# Designing a minibinder against THEM4

The target is acyl-coenzyme A thioesterase THEM4.

Target sequence: MTENFRNISKVGFMKHNGGLEFRKISDTEFEFTTTIKEFHMNAGGVTHGGFVMSMLDSGMGTSAHQVIKGRAVTISLNTNFIGGSKVGDKIIGYAKIKKHTNTLIFMYGEIKCEDKLLATAEGIWKKI

Starting binder sequence: QSDELEEALLAFMKLVDGNEKFLEKMTELADKILKSNSATFRRAILSILALGIEEYNSADEESAASILEEYLADMPGIVNYFEENGDFGISQ

This is the structural model for those sequences.
Amino acid sequence: MTENFRNISKVGFMKHNGGLEFRKISDTEFEFTTTIKEFHMNAGGVTHGGFVMSMLDSGMGTSAHQVIKGRAVTISLNTNFIGGSKVGDKIIGYAKIKKHTNTLIFMYGEIKCEDKLLATAEGIWKKI
Amino acid sequence: QSDELEEALLAFMKLVDGNEKFLEKMTELADKILKSNSATFRRAILSILALGIEEYNSADEESAASILEEYLADMPGIVNYFEENGDFGISQ
């Protein structure tokens, strides 16, 4: 059952970096989105890779929280940068839970702008 | 060679040394873990060990055994995941 997007960036780092909207697509699939602003740019005029990683960590971490019902911490997040985005682009993250145990979540993530792949990620979260 | 991973494995083994069942599990896990040449796998295991040692050191005595048991279960979970995806690697 697909939920509506909601703001998940109420405090802290991601709030100060433009925030994310988040929705559950299914028991194992999630989306998170934001629109790129000028403050997301690197010196070369494209979205900073650090923000892309922050978006992945926040969106995928929130996905892990939907499954674990508790606090989870990032153990590993490996990212490949494929393409860039610019001010005004709406970028959409997608997370897929590949496996979970009682305390571990293994997850794939990606970010796209329309049909253009911007980044991929693989990660591990642990319930604490 | 990863001196950091070997040191973390030895440190965790000392925490479980007083429990024969846990020590047996940890010895088997350490032997398998050290065979891997996958940098990504080895760093994930190092992260879990570091977190487990930190939580143990911060725990009261009543929680300590439960914490060790949980982390002993987590390491095979990570091994299995990397094996299933063909990313475990074997060091020769």

All structures and binding effects described here are computed predictions, not laboratory measurements.

## Helices 3 and 4 against the target's strands

What does p.Glu70Asn/p.Phe82Leu do to the starting binder?

The variant scores far below the starting design, which remains the parent sequence, the best so far and the basis for the next round. On binder helix 4, Glu70 rests against target Thr103 and forms a salt bridge with target Lys126, while Phe82 lies on target Ile124. Asparagine has no charge and leucine is smaller than phenylalanine. Either loss could matter, but the variant cannot be placed reliably on the target, so its contacts are unknown.

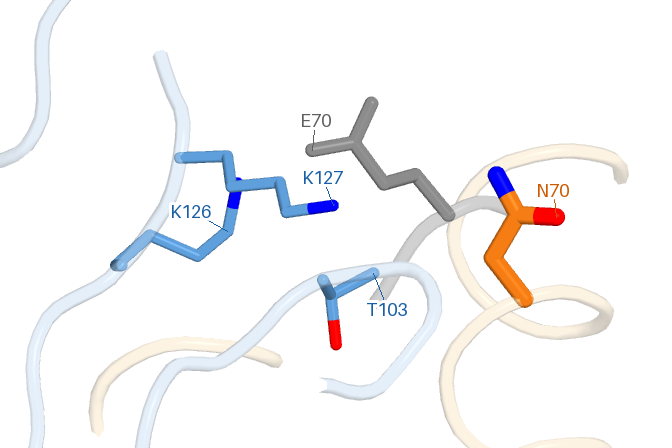
The p.Glu70Asn swap, with the old side chain in gray, the new one in orange, and target Thr103, Lys126 and Lys127 in blue. In every panel, a dashed line is a polar contact in that particular model; only those that persist from model to model count as bonds in the text.

How does p.Ile48Gln/p.Glu55His fare?

It is predicted to impair binding severely. Both positions are on binder helix 3, where Ile48 packs against target Ile75 and Glu55 only grazes target Ile128. No dependable complex emerges. A polar glutamine may be a poor partner for the hydrophobic Ile75, although this round cannot separate the swaps.

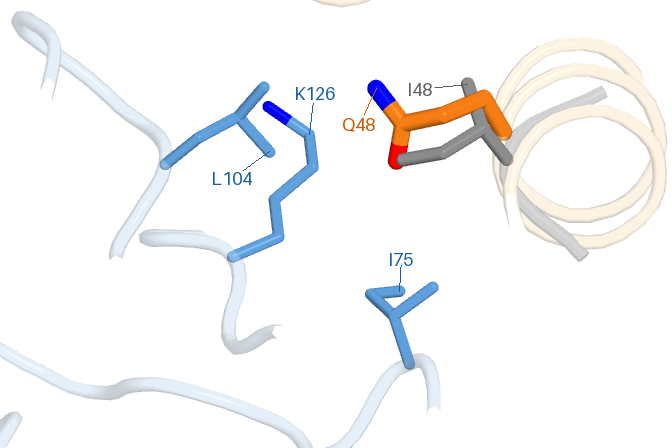
The p.Ile48Gln swap, overlaid on the parent's pose, with target Ile75, Leu104 and Lys126.

What follows from p.Tyr71Ile/p.Asp74Ile?

The pair comes out far behind in the prediction. On the parent's helix 4, Tyr71 leans on target Lys126, while Asp74 forms a salt bridge with that lysine, hydrogen-bonds to target Thr103 and touches target Leu104. Isoleucine can supply neither of the aspartate's polar interactions, which may be why the variant has no well-defined position on the target.

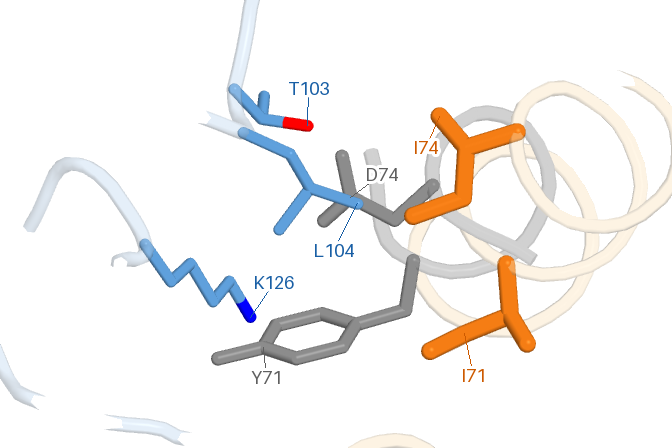
The p.Asp74Ile and p.Tyr71Ile swaps beside target Thr103, Leu104 and Lys126.

Where does p.Ile48Val/p.Glu70Leu/p.Asp74Glu/p.Asn85Gln leave the design?

It scores far below the parent sequence, and its docking is uncertain. Valine offers less surface to target Ile75, and leucine cannot continue binder Glu70's salt bridge to target Lys126. The other swaps lengthen side chains at binder position 74, also paired with Lys126, and position 85, which skims target Lys98. Even conservative changes can disturb geometry, but none can be singled out here.

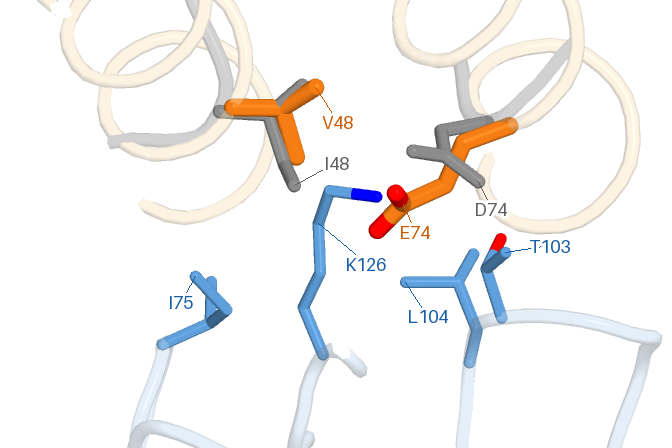
The p.Asp74Glu and p.Ile48Val swaps, overlaid on the parent's pose, with target Ile75, Thr103, Leu104 and Lys126.

## The patch around target Ile75

What happens with p.Ser47Asn/p.Ile48Leu/p.Gly77Asp?

This combination is predicted to improve binding and becomes the parent sequence. On binder helix 3, Ser47 hardly reaches target Ile75, whereas Asn47 packs against it and hydrogen-bonds to its backbone. An amide side chain is well suited to pairing with a strand's exposed backbone. Binder position 48 shifts its packing from Ile75 to target Lys126. On helix 4, Asp77 meets target Thr101, where glycine only brushes target Phe106. Any of these changes may contribute.

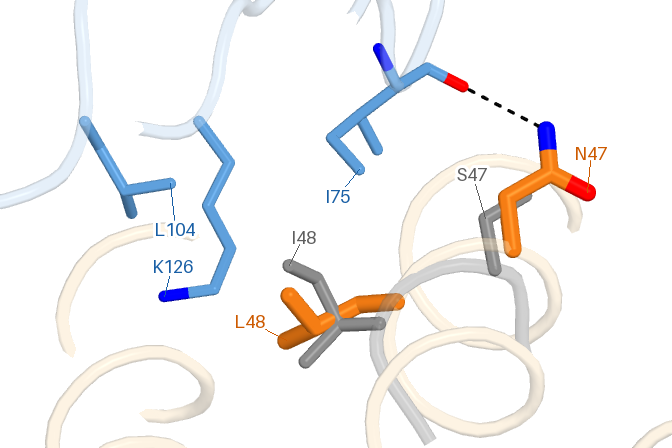
The p.Ile48Leu and p.Ser47Asn swaps with target Ile75, Leu104 and Lys126.

How does the new parent sequence respond to p.Asn37Asp/p.Thr40Ser/p.Asn47Gly/p.Tyr71Ile?

The set is predicted to be harmful and is dropped. Binder Gly47 loses the asparagine's hydrogen bond and most of its contact with target Ile75, and Ile71 scarcely reaches target Lys126, on which the tyrosine rests. These losses seem the likeliest causes, since binder loop position 37 stays clear of the target and position 40 only skims target Asn78 with either side chain.

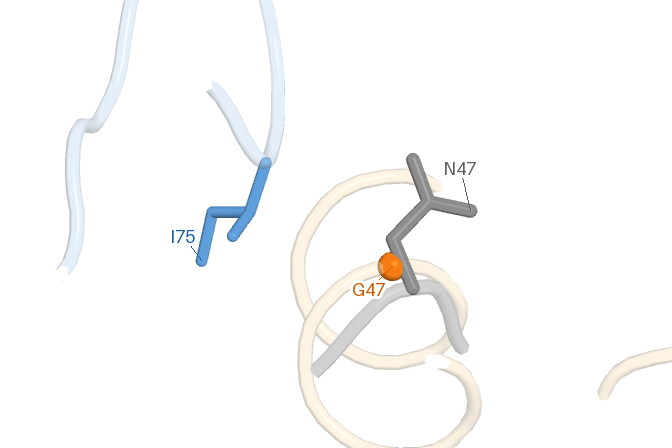
The p.Asn47Gly swap next to target Ile75.

What is the effect of p.Ala44Leu/p.Leu51Val?

It is predicted to be highly damaging, with no trustworthy placement of the binder. Ala44, on binder helix 3, sits lightly against target Ile75, Ser76 and Ile124. Such faint contact need not mean spare room, and leucine may crowd the strands. The shorter valine may also give up binder Leu51's packing against target Lys126.

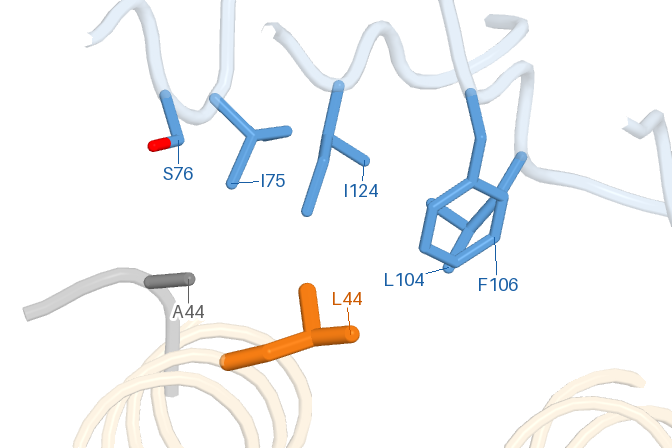
The p.Ala44Leu swap among target Ile75, Ser76, Leu104, Phe106 and Ile124.

What about p.Leu51Trp/p.Tyr71Leu?

The pair is predicted to be tolerated, scoring about level with the parent sequence, which is retained. Both original binder residues lie against target Lys126. Trp51 instead covers target Val73 and Ile75, while Leu71 makes no lasting contact. A broad ring on that hydrophobic patch may compensate for the packing lost at the lysine.

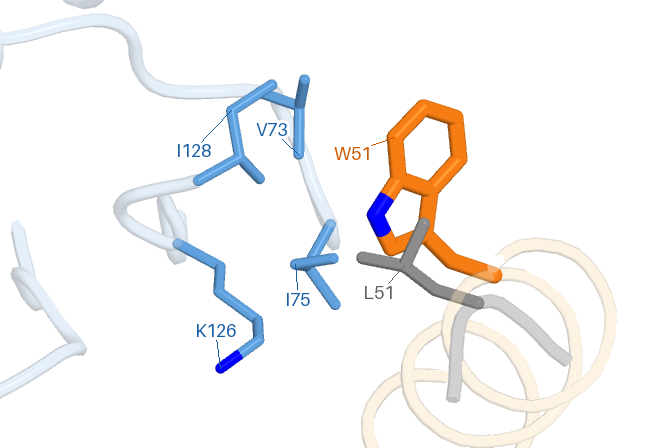
The p.Leu51Trp swap with target Val73, Ile75, Lys126 and Ile128.

## Around the target's lysines

How does p.Leu51Ala/p.Glu55Trp/p.Tyr81Phe/p.Asn85Leu compare with the parent sequence?

It comes out far behind in the prediction, and its binding arrangement is unresolved. Tyr81, on binder helix 4, nestles against target Lys98, Lys99 and Phe106 and hydrogen-bonds to Lys98. Phenylalanine keeps the ring but lacks the hydroxyl. Meanwhile, binder Ala51 has little reach toward target Lys126, and Trp55 and Leu85 replace polar residues at the rim with hydrophobic ones. Several costs may be adding up.

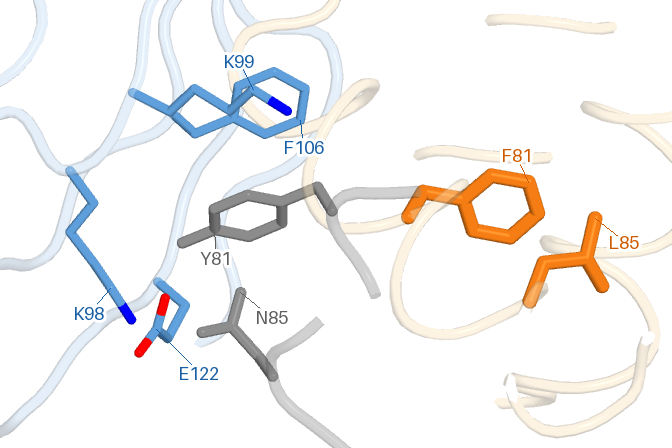
The p.Tyr81Phe and p.Asn85Leu swaps, overlaid on the parent's pose, with target Lys98, Lys99, Phe106 and Glu122.

What comes of p.Glu70Ala/p.Tyr81Ile?

These swaps are predicted to impair binding greatly. Alanine removes the charge that pairs binder position 70 with target Lys126. Isoleucine at binder position 81 has neither a flat ring for target Phe106 and the nearby lysines nor a hydroxyl for Lys98. With no reliable structure of the complex, these explanations are inferred from the parent's contacts.

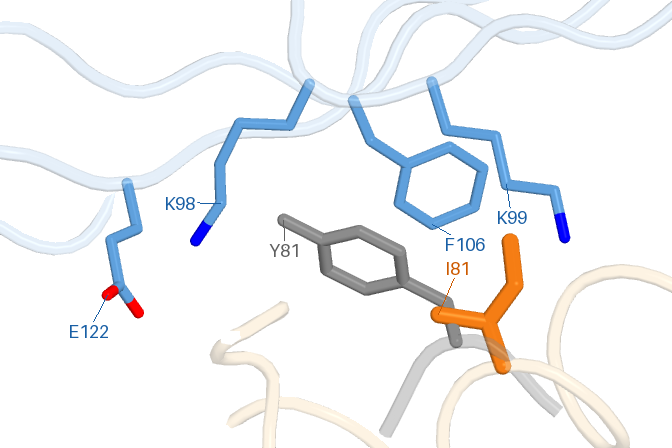
The p.Tyr81Ile swap facing target Lys98, Lys99, Phe106 and Glu122.

And p.Thr40Ser/p.Tyr71Asp/p.Glu84Trp?

This variant scores far below the parent sequence and finds no convincing fit. Tryptophan cannot maintain the salt bridge from Glu84, on binder helix 4, to target Lys99. Aspartate at binder position 71 might seem a natural partner for target Lys126, but it is short and probably cannot replace the tyrosine's packing. The role of binder Ser40, near target Asn78 in the parent's arrangement, is not isolated.

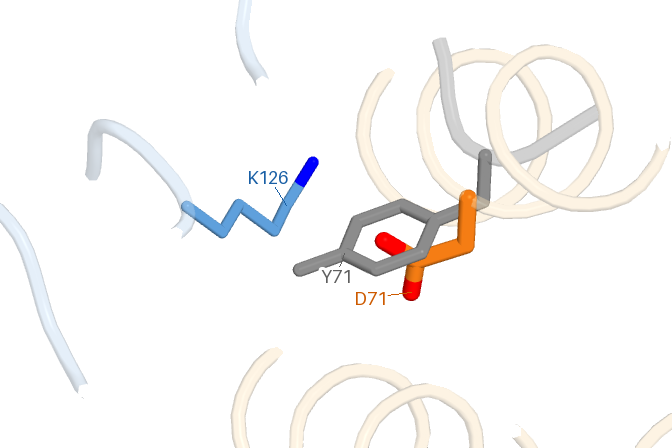
The p.Tyr71Asp swap beside target Lys126.

## Helix 3 and the edge near target Ile128

What does p.Leu46Ala/p.Glu55Gln change?

The variant comes out ahead in the prediction and takes over as the parent sequence. Binder Gln55 settles against target Ile128, which the glutamate only grazes. A neutral amide of similar length may sit more comfortably than a charge beside a hydrophobic side chain. Binder position 46 has no persistent target contact before or after, though alanine could help indirectly through the helix.

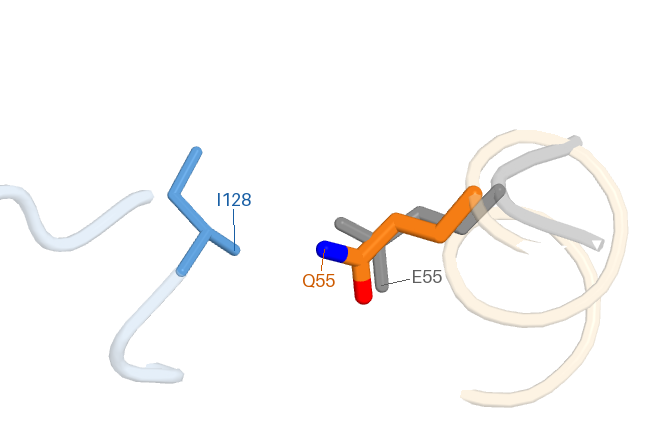
The p.Glu55Gln swap next to target Ile128.

How does the round with p.Met13Gly/p.Ser58Ala turn out?

The swaps are predicted to be harmless but bring no clear gain, so they are not kept. Binder positions 13, on helix 1, and 58, on helix 3, make no sustained contact with the target in either form, which fits the essentially unchanged result.

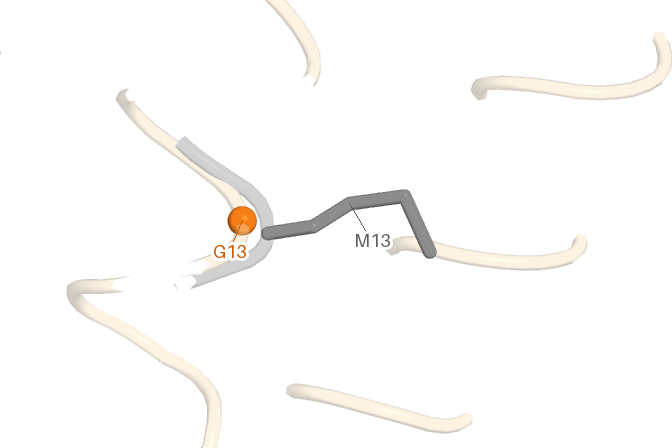
The p.Met13Gly swap, with no target residue near enough to be drawn.

## Helix 4 and the wider binder surface

What is the result of p.Asp77Asn/p.Tyr81Met?

The design scores below the parent sequence. Binder Asn77 still touches target Thr101, and Met81 still lies against target Lys98, Lys99 and Phe106, but the hydrogen bond to Lys98 is gone. This suggests that flexible hydrophobic bulk does not fully replace tyrosine's ring and hydroxyl. Losing the negative charge at binder position 77, opposite a lysine-rich surface, could also contribute.

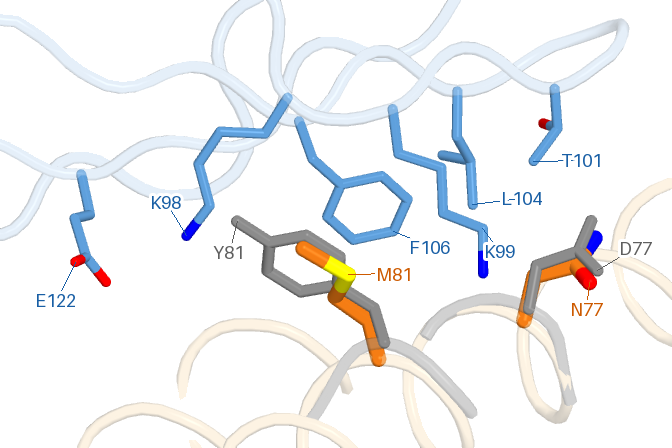
The p.Tyr81Met and p.Asp77Asn swaps with target Lys98, Lys99, Thr101, Leu104, Phe106 and Glu122.

How does the binder take p.Glu70Arg/p.Asp74Leu/p.Asp77Tyr?

The combination is predicted to be very harmful, leaving the binder without a credible docking position. It removes the acids that pair with target Lys126 and puts a positive arginine near that lysine. It also sacrifices binder Asp74's hydrogen bond to target Thr103 and brings a bulky ring toward target Thr101. Lost charge complementarity is a plausible explanation.

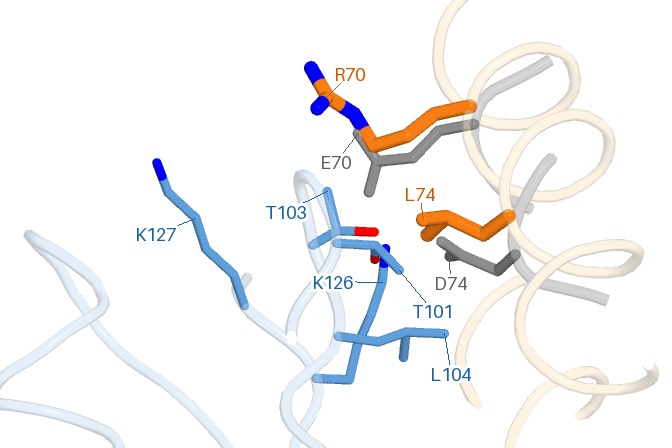
The p.Asp74Leu and p.Glu70Arg swaps, overlaid on the parent's pose, with target Thr101, Thr103, Leu104, Lys126 and Lys127.

Where does p.Leu51Asn/p.Tyr71Leu/p.Asp77Ala/p.Glu84Lys land?

It lands far behind the parent sequence in the prediction. Binder Leu51 spans target Val73, Lys126 and Ile128 in this parent, whereas Asn51 meets only target Ile75. Binder Leu71 loses touch with Lys126, and Ala77 merely brushes target Thr101, Leu104 and Phe106. Reversing the charge at binder position 84 ends the salt bridge to target Lys99. Contact thins along both helices, so the cost is probably shared.

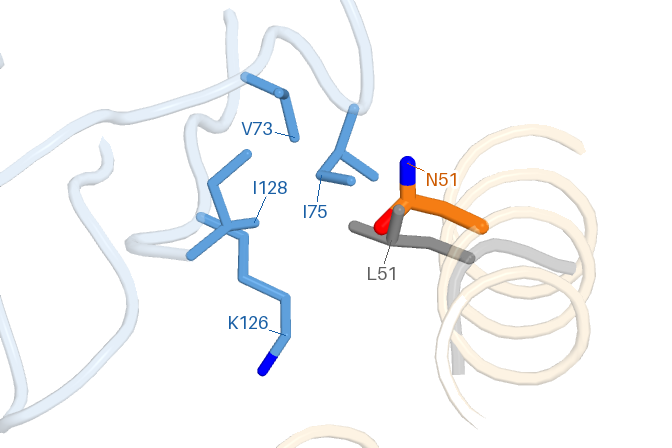
The p.Leu51Asn swap among target Val73, Ile75, Lys126 and Ile128.

What does p.Met13Gly/p.Thr27Lys/p.Asp31Lys/p.Ile90Ala do?

The set is predicted to be advantageous and becomes the parent sequence. Binder position 13 is on helix 1, positions 27 and 31 are on helix 2, and position 90 is in a loop. None engages the target steadily before or after, so the contacts do not explain the gain.

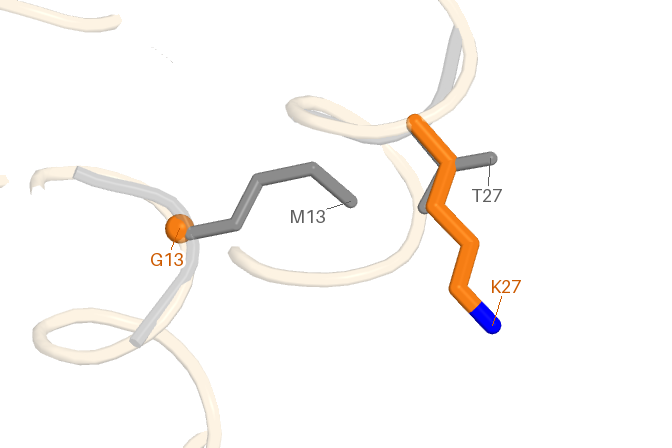
The p.Met13Gly and p.Thr27Lys swaps, with no target residue close enough to be shown.

## The interface as a whole

That last design is the best overall, scoring far above the start with a confidently predicted interface. It carries p.Met13Gly/p.Thr27Lys/p.Asp31Lys/p.Leu46Ala/p.Ser47Asn/p.Ile48Leu/p.Glu55Gln/p.Gly77Asp/p.Ile90Ala.

Final binder sequence: QSDELEEALLAFGKLVDGNEKFLEKMKELAKKILKSNSATFRRAIANLLALGIEQYNSADEESAASILEEYLADMPDIVNYFEENGDFGASQ

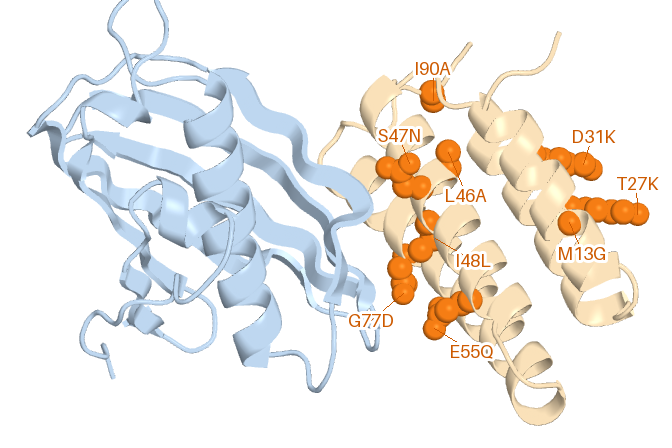
The whole final complex, with the target in pale blue, the binder in pale orange and side chains that differ from the start as orange spheres.

The predictions favor a binder that meets the target's lysines with both charge and packing. Acidic binder residues Glu70 and Asp74 pair with target Lys126, while Leu48, Leu51 and Tyr71 pack around it. Farther along helix 4, Glu84 pairs with target Lys99, and Tyr81 offers a ring to target Phe106 and a hydrogen bond to target Lys98. Hydrophobic Ile78 and Phe82 cover target Leu104, Phe106 and Ile124, though position 78 is never varied.

The favored designs also have an amide at binder position 47 for the backbone of target Ile75, aspartate at 77 beside target Thr101, and a small residue at 44. Neutral Gln55 accompanies a gain, but its packing against target Ile128 is not among the final design's firm contacts. Tryptophan at 51 is tolerated together with leucine at 71.

The predictions argue against removing or reversing the acids at binder positions 70, 74 and 84, replacing Tyr81, shrinking Leu51, stripping the side chain from 47, making 48 polar or enlarging Ala44. Because every round combines swaps, these preferences are inferences, best supported where the pattern recurs, as at positions 51, 70, 74 and 81.